Substitutions in a minibinder against a DUF4348 domain-containing protein

The target, a DUF4348 domain-containing protein from Flavobacteriaceae (possibly a single domain of it): MKNILSVIILLFLSCKKANNLEYKVSTEKTANLVKQQKSSKEDFNNFFVKFSNDSIFQKDRVKDTLYLHNLVEIDKFEVLKFTKEDISYMDFRDDTLAYKKEYDKYRVETVIKEDSTNYSMYGIDNGILLHYVFMRDKQNNEWYLTSIHDYSN

The starting design, an 89-residue minibinder: DIDELIELLEAYKDALEDGDDESASEYADEFLQELRDLGFDREDLDDFFEEIIERDYLDDDDLDDIYRLKQILSNKLFSFRRIFGSEPP

Computed backbone of the complex, before any changes:
């Protein structure tokens, strides 16, 4: 059966999330920009395939600070700040089939703009509502996850 | 710890009876955090609330509030596990 819960609790309790407090980010490592030209703009659909299927790539494409905007009541929001090391692999691979699930049904919608993309999950007969906000970095033209908005109720 | 969940549920109910919506919201957040710390999925949460209702830990007058809380927690637990809780491929 499952006594896994006890072990997981002990491990998580001893592994406090390090820091909401950010000390100076060392930006002196502006390594000599080897490239004098920006790379071409990354296609979102190609990016998202890699982002969805490769946990190392996914972690590299989450901003160092990820903001979670959490709706706690109709008019109350909280914003939680995580480092990319706080985030586990996020599995997007079966989302398009989620409308068939017995429980926690949802559909997805992707709205791709030139420099931003919203990937949204809308609950079906439930209150699931998530938005993943991706932004194109202006320096390297690559896509990054920058925030998640959890408006589920 | 199941006893912690029961204490939080009772505190949530008491805050609602007092009209203290701010405290009720805080207890609901603590409840959600405890569920995440325990690694509950939807089935575990359903089982917990069935047990609470079966054992009559709470008054019948509170059932609508409790079912609403369960609904909110179920949706938030899904969101949390989605964001933080999958194994890499």
């Amino acid at each position: 059966m499952k006594n896994i819960l006890s072990v997981i609790i002990l491990l998580f309790l001893s592994c406090k999330k390090a820091n909401n407090l950010e000390y100076k980010v060392s930006t002196e490592k502006t390594a000599n920009l080897v490239k004098q030209q920006k790379s071409s703009k990354e296609d979102f659909n190609n990016f998202f395939v890699k982002f969805s299927n490769d946990s190392i790539f996914q972690k590299d494409r989450v901003k160092d600070t990820l903001y979670l905007h959490n709706l706690v009541e109709i008019d109350k929001f909280e914003v939680l700040k995580f480092t990319k090391e706080d985030i586990s692999y996020m599995d997007f691979r079966d989302d398009t089939l989620a409308y068939k699930k017995e429980y926690d049904k949802y559909r997805v919608e992707t709205v791709i703009k030139e420099d931003s993309t919203n990937y949204s999950m809308y609950g079906i007969d439930n209150g699931i509502l998530l938005h993943y906000v991706f932004m194109r970095d202006k320096q390297n033209n690559e896509w990054y996850l920058t925030s998640i908005h959890d408006y589920s109720n | 710890d199941i006893d912690e969940l029961i204490e939080l549920l009772e505190a949530y109910k008491d805050a609602l009876e007092d009209g203290d919506d701010e405290s009720a919201s805080e207890y609901a957040d603590e409840f959600l955090q405890e569920l995440r710390d325990l690694g509950f999925d939807r089935e575990d949460l359903d089982d917990f609330f069935e047990e609470i209702i079966e054992r009559d830990y709470l008054d019948d007058d509170d059932l609508d509030d409790i079912y609403r809380l369960k609904q909110i927690l179920s949706n938030k637990l899904f969101s949390f596990r989605r964001i933080f809780g999958s194994e890499p491929p």

The site on the target combines hydrophobic side chains, including Met121, Ile128, Leu130 and Ile148, with the acidic Asp95, Asp104 and Asp150. The binder meets it mainly through its fourth helix, with further contacts from its third helix and C-terminal tail. All structures and binding changes here are computed, and none is measured. Each trial makes substitutions in the incumbent, the best design so far, and is judged against it.

Trial 1 combines D29E, F78I and I83T, and scores below the incumbent. In helix 4, binder Phe78 lies against target Asp104, Tyr106, Met121 and Ile128, and isoleucine loses the last two. Binder Thr83 leaves target Ile148 for Ile87 and the Ser88 backbone as the pose shifts, while binder position 29 makes no lasting contact either way. Lost hydrophobic packing is a plausible cause, though no single substitution can be blamed.

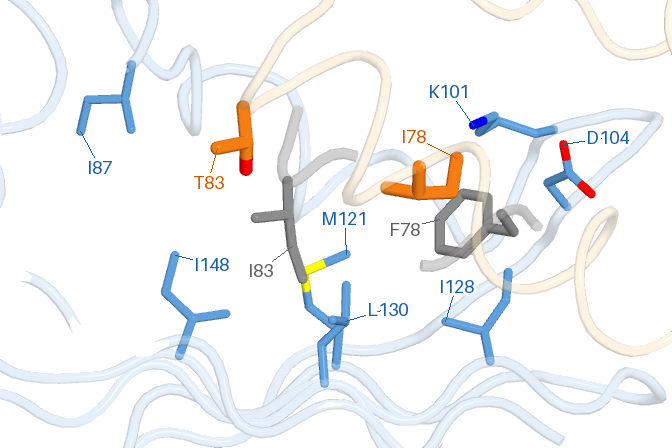
F78I and I83T near target Met121, Ile128 and Ile148, with old side chains in gray, new ones in orange and target residues in blue. These views use one predicted model apiece and draw its polar contacts as dashes; a bond that most other predictions lack is treated as absent in the text.

Trial 2, E87S, leaves predicted binding about the same. In the binder's tail, Glu87 only grazes target Tyr89, and serine has no steady partner, so there seems little to lose or gain. The starting design stays.

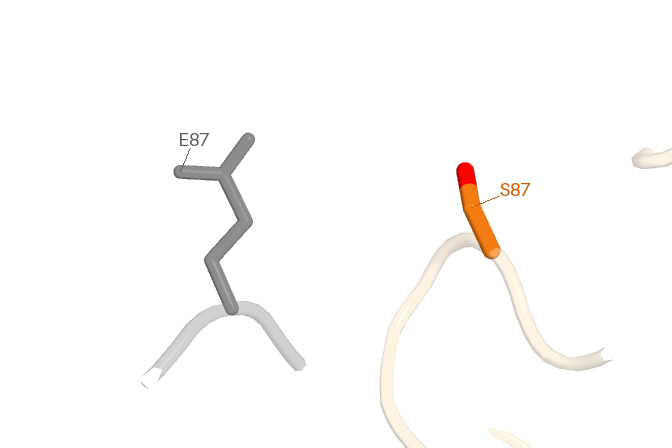
E87S, with the old binder laid onto the new pose and no target residue near enough to draw.

Trial 3 pairs I72L with R82E and is predicted to destabilize the complex severely. Binder Ile72 merely brushes target Asn153, but binder Arg82 forms a salt bridge with target Asp95, hydrogen-bonds to Tyr106, Tyr132 and the Asp91 backbone, and rests on Phe92 and Met121. The variant cannot be placed reliably. Glutamate would bring a negative charge to an acidic pocket, which probably explains much of the loss.

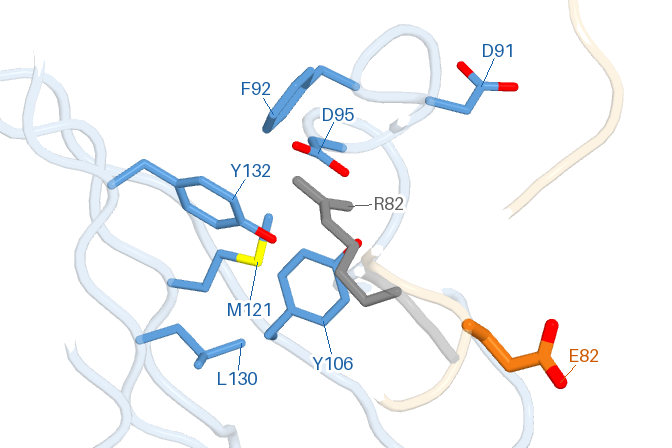
R82E among target Asp91, Asp95, Tyr106 and Tyr132.

Trial 4, G39F, is computed to be unfavorable. Gly39 sits in a binder loop without steady target contact, and the variant's pose is uncertain, so contacts offer no explanation. The loop may need a backbone shape that glycine adopts more easily.

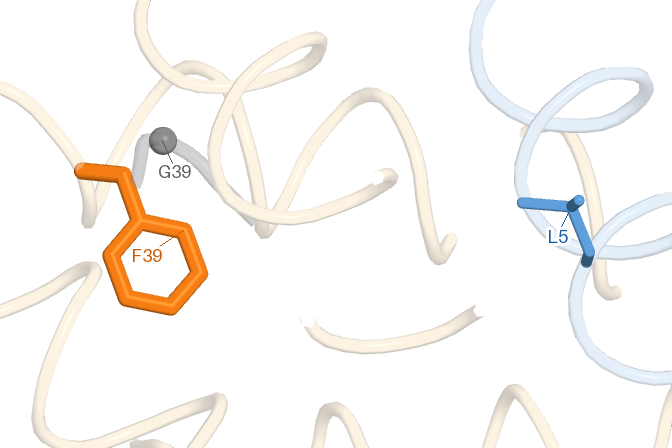
G39F, shown with target Leu5.

Trial 5 introduces L38A, and the modelled interface deteriorates. Leu38, in the binder's second helix, also has no lasting target partner, yet the variant lacks a dependable pose. Shortening it might loosen the binder's own helical packing, an indirect way to disturb an interface.

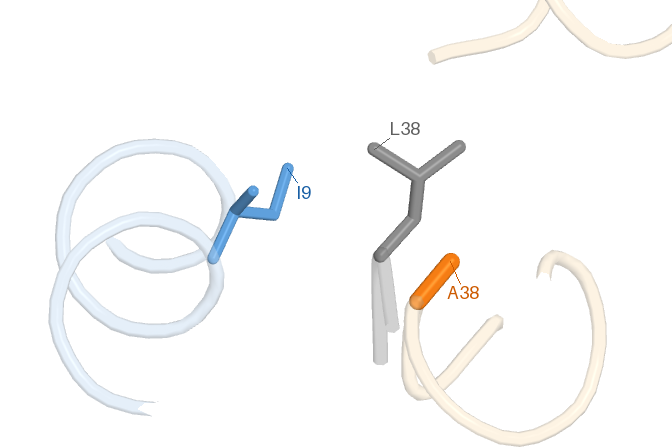
L38A and target Ile9, with the variant laid onto the earlier design's pose.

Trial 6, with D1W, N75H and R82A, scores far below the incumbent. Binder Asp1 has no steady contact, whereas binder Asn75 fits against target Gly127 and Ile128 and hydrogen-bonds to the Asn153 backbone. Histidine may fit poorly there, and alanine cannot supply the polar network of binder Arg82. No convincing pose emerges, and the effects cannot be separated.

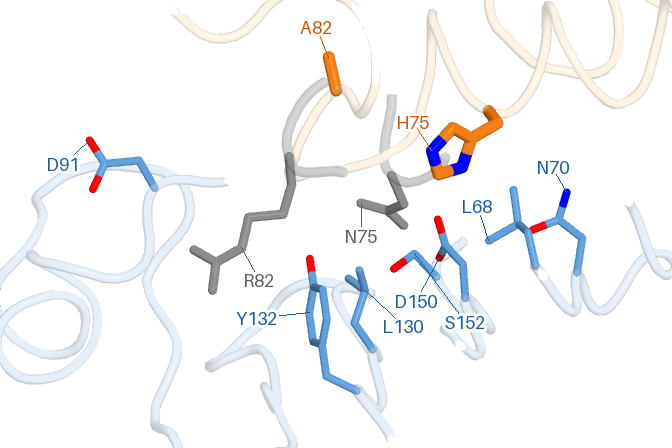
R82A and N75H, with target Asp91, Leu130, Tyr132 and Asp150.

Trial 7, K76L, is predicted to weaken binding greatly. From helix 4, binder Lys76 makes a salt bridge to target Asp150 and hydrogen bonds to the backbones of Leu71, Asp150 and Ser152. Leucine's side chain can do none of this, and the pose becomes uncertain. Because the substitution stands alone, it is good evidence that the model values lysine here, presumably for its charged amino group.

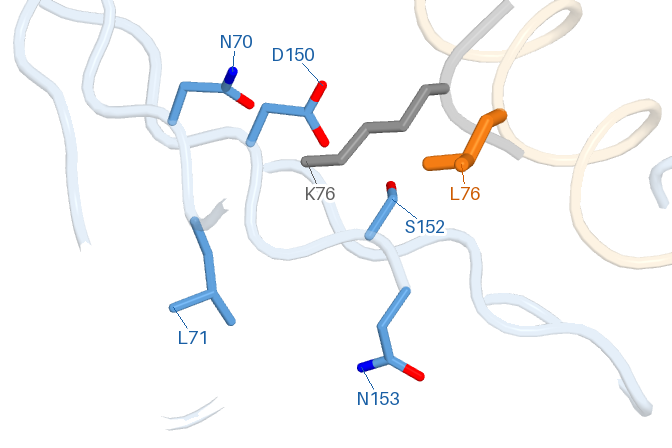
K76L near target Leu71, Asp150 and Ser152, with the variant laid onto the earlier design's pose.

Trial 8 joins L38W to R82S and is computed to be highly unfavorable. There is no trustworthy pose to inspect, but serine is uncharged and probably too short to reach target Asp95 as arginine does. A bulky tryptophan in the binder's second helix may add to the damage.

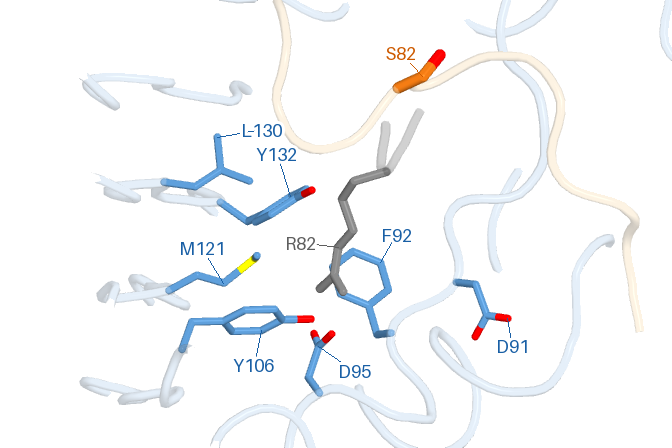
R82S among target Asp95, Tyr106, Met121 and Tyr132.

Trial 9, D29Q with E87S, is predicted to stabilize the complex. Binder Gln29 reaches from helix 2 to target Val72, where aspartate had no steady contact, and binder Pro89 gains contact with target Phe82. Since E87S alone made no clear difference and the serine again has no partner, D29Q is the likelier cause. A longer, neutral side chain plausibly suits a valine neighbor better. Both substitutions enter the incumbent.

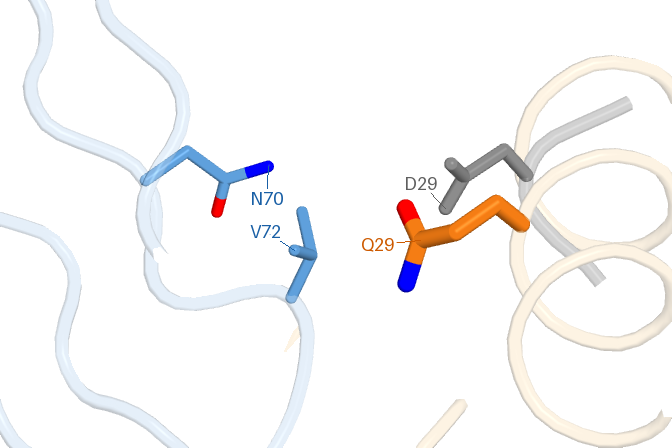
D29Q beside target Asn70 and Val72.

Trial 10 makes D46N and R82K and scores below the new incumbent. Binder position 46, in helix 3, stays out of contact. Binder Lys82 keeps the bonds to target Asp95 and Tyr106 and reaches Leu130 and the Asp91 backbone, but loses Tyr132 and Phe92. The pose shifts, separating binder Gln29 from target Val72 and breaking hydrogen bonds to target Ser152 and Ser88. These scattered losses may outweigh the gains.

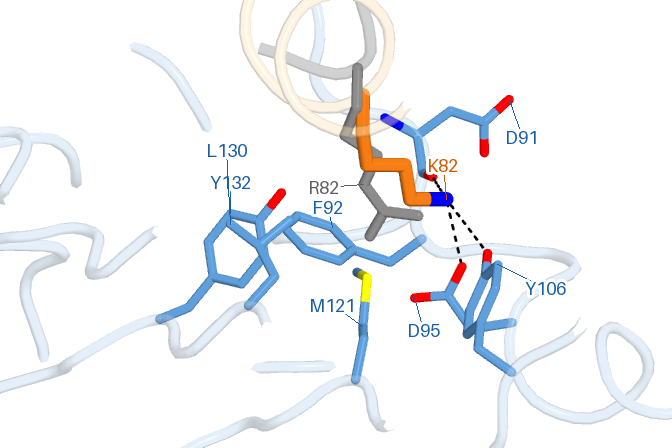
R82K with target Phe92, Asp95, Tyr106 and Tyr132.

Trial 11 combines D1M, S79A and R82K, and the modelled interface improves. Binder Lys82 makes the same contacts as in the previous trial, and Met1 makes none. Binder Ala79 gives up serine's hydrogen bonds to target Asp150 and Ser152 and settles against Leu130. A small nonpolar group may seat the helix well alongside lysine, although D1M or the absence of D46N could also matter. The same substitution can thus fare differently in different company. All three are carried forward.

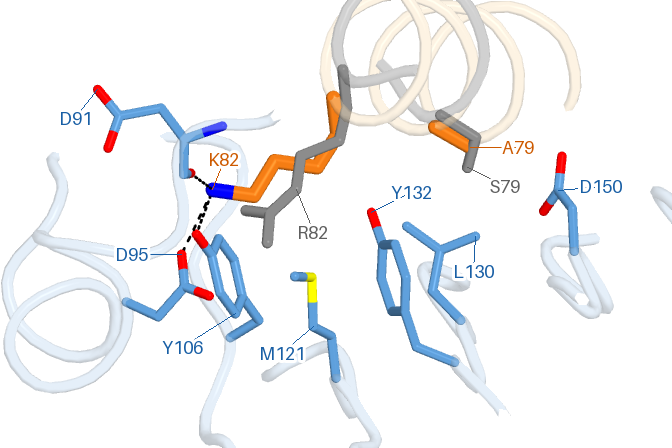
R82K and S79A near target Asp95, Leu130 and Asp150.

Trial 12, R42F with K82V, is predicted to destabilize the complex greatly. In helix 3, binder Arg42 lies against target Tyr103 and pairs with Asp104, while binder Lys82 pairs with target Asp95. Hydrophobic replacements can form neither salt bridge, a likely reason why the variant finds no reliable placement.

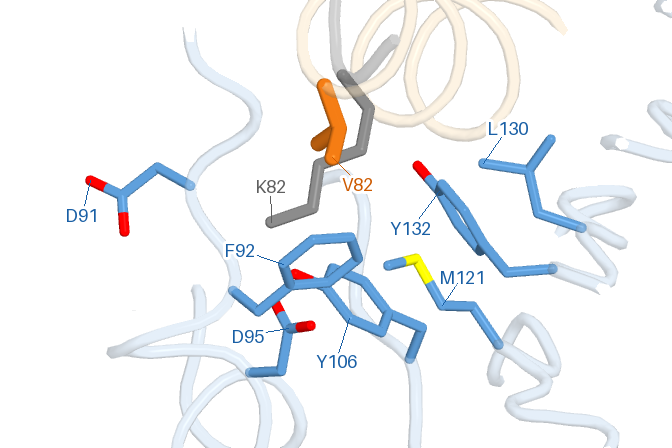
K82V near target Asp91, Asp95 and Tyr106, with the variant laid onto the earlier design's pose.

Trial 13, S86G, scores about level with the incumbent. The binder's tail serine has no steady contact, and glycine only skims target Ser88 and Tyr89. Binder Pro89 picks up target Arg93, but these peripheral changes appear to count for little, and the substitution is not kept.

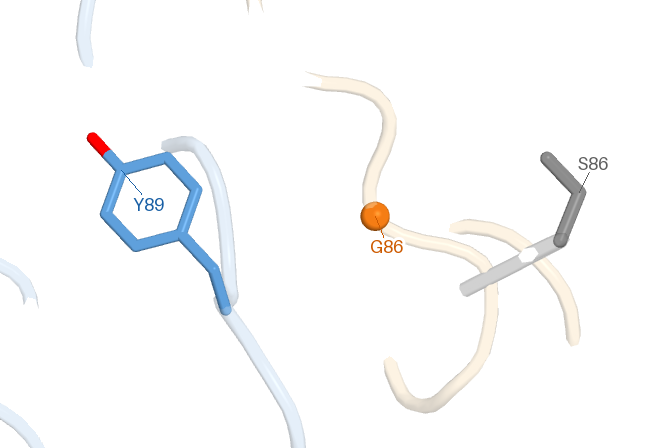
S86G beside target Tyr89, with the old binder laid onto the new pose.

Trial 14 brings R42V and K76H, and the modelled interface deteriorates sharply. Valine cannot pair with target Asp104. Histidine, shorter than lysine and mostly neutral, is unlikely to reproduce the bonds to target Asp150, Asn70 and the nearby backbone. The uncertain pose echoes K76L, though either substitution could contribute here.

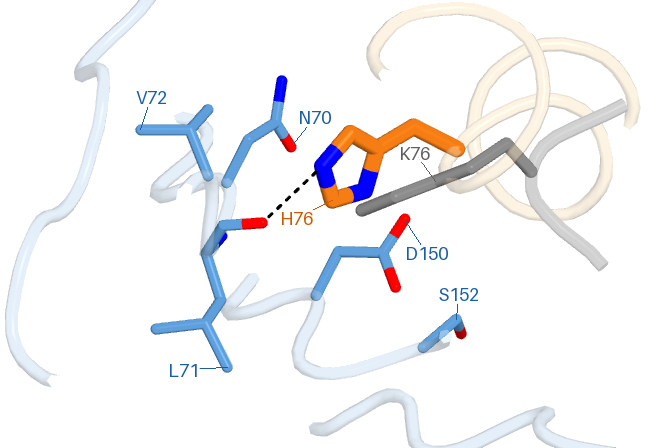
K76H among target Asn70, Leu71, Asp150 and Ser152.

Trial 15, comprising R42K, R68T and F84A, is predicted to weaken binding by a wide margin. Binder Lys42 still touches target Tyr103 but loses the Asp104 salt bridge, so keeping a charge does not guarantee keeping its partner. Binder Thr68 lacks arginine's hydrogen bond to target Asn153, and binder Ala84 gives up the ring's packing against target Leu68, Phe82 and Ile87. A few contacts gained elsewhere apparently fail to compensate.

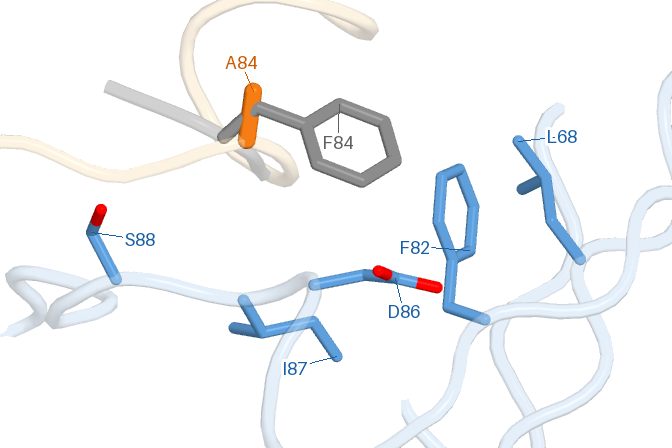
F84A beside target Leu68, Phe82 and Ile87.

Trial 16, I72F, is computed to be favorable. Where isoleucine hardly reaches target Asn153 from helix 4, phenylalanine lies against it, suggesting that the broad ring fills available space. The binder's tail also gains contacts with target Ser88 and Tyr89, although binder Ser25 loses target Glu73. I72F joins the incumbent.

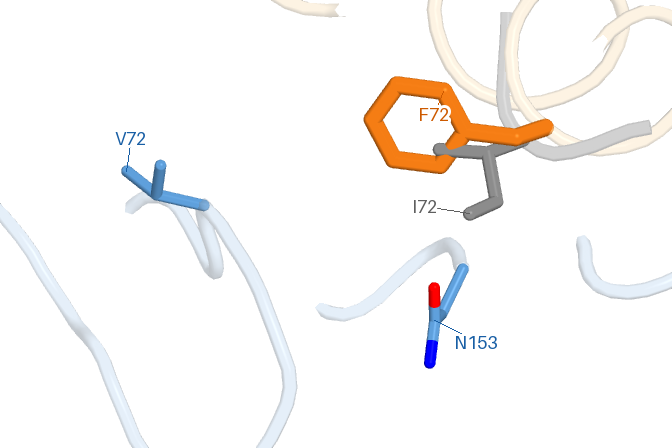
I72F with target Val72 and Asn153.

Trial 17 pairs D46N with F84M and scores below the incumbent. Binder Asn46 only brushes target Tyr103. Binder Met84 makes a backbone hydrogen bond to target Ser88 but loses the packing against Phe82 and Ile87, while binder Phe78 parts from target Met121. Flexible methionine may fill the patch less well than a ring, though D46N, never tested alone, could share the blame.

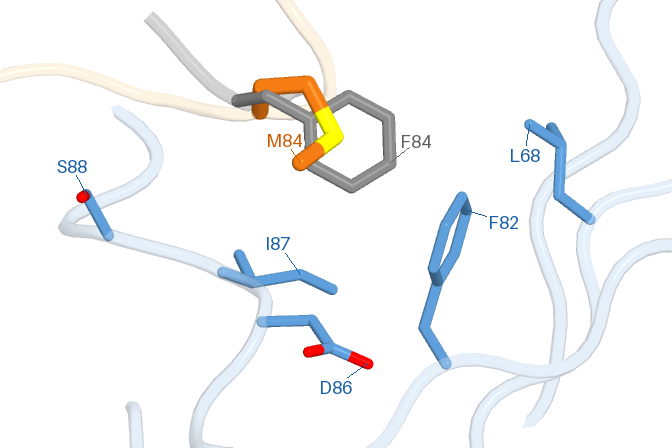
F84M near target Phe82, Ile87 and Ser88.

Trial 18, G85K with S86G, is predicted to strengthen binding. Binder Lys85, like the glycine before it, has no steady partner. Binder Gly86 trades serine's hydrogen bond to target Ser88 and its packing against Tyr89 for a backbone-to-backbone bond with Tyr89. Binder Ser87 gains a hydrogen bond to target Arg93, and binder Ser25 regains target Glu73. S86G alone was neutral in an earlier incumbent, so the benefit may depend on G85K or on the changed background. Both are kept.

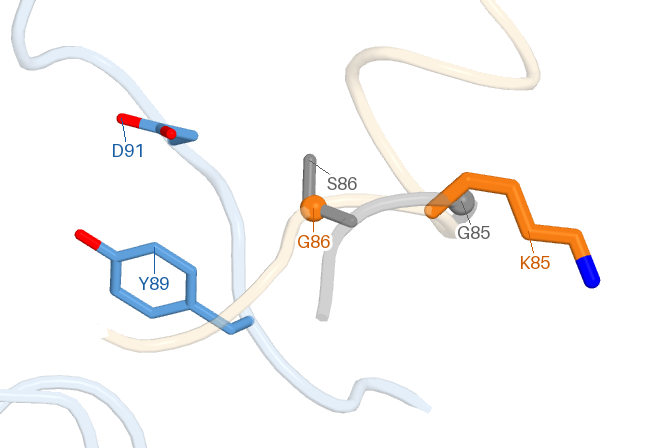
S86G and G85K beside target Tyr89 and Asp91.

The best design overall is that of trial 18, carrying D1M, D29Q, I72F, S79A, R82K, G85K, S86G and E87S. It scores far above the starting design, and its interface is predicted with confidence.

Its sequence: MIDELIELLEAYKDALEDGDDESASEYAQEFLQELRDLGFDREDLDDFFEEIIERDYLDDDDLDDIYRLKQFLSNKLFAFRKIFKGSPP

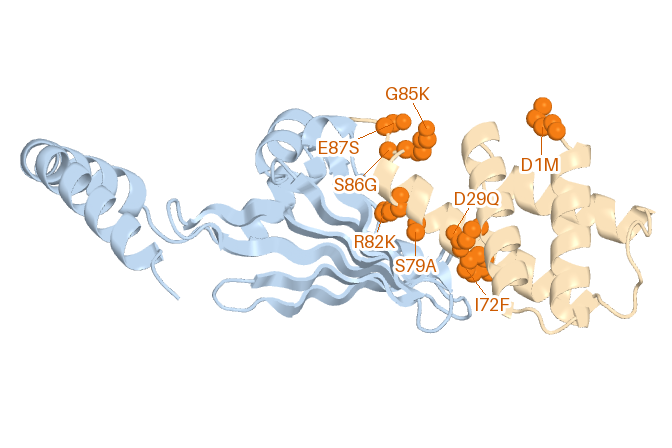
The whole final complex, with the target in pale blue, the binder in pale orange and side chains that differ from the start as orange spheres.

Against this target, the predictions favor a fourth helix that presents long, positively charged side chains to acidic pockets: lysine at binder position 76 for target Asp150 and the surrounding backbone, and arginine or, in a suitable background, lysine at position 82 for target Asp95. Around these they favor close packing, with binder Phe72 on target Asn153, binder Phe78 on target Met121 and Ile128, a small binder Ala79 on target Leu130, and binder Phe84 on target Phe82 and Ile87. Binder Asn75 adds hydrogen bonds to the target backbone. Among these positions, only 72 and 76 are tested singly, so the other preferences are less certain.

Beyond that helix, the predictions favor keeping binder Arg42 opposite target Asp104, placing neutral binder Gln29 beside target Val72, and letting the tail form backbone hydrogen bonds with target Tyr89 and Arg93. They disfavor designs that remove the positive charge at binder positions 42, 76 or 82, replace the rings at 78 or 84 with smaller or more flexible groups, or disturb binder Leu38 and Gly39, which appear to matter even without steady target contact.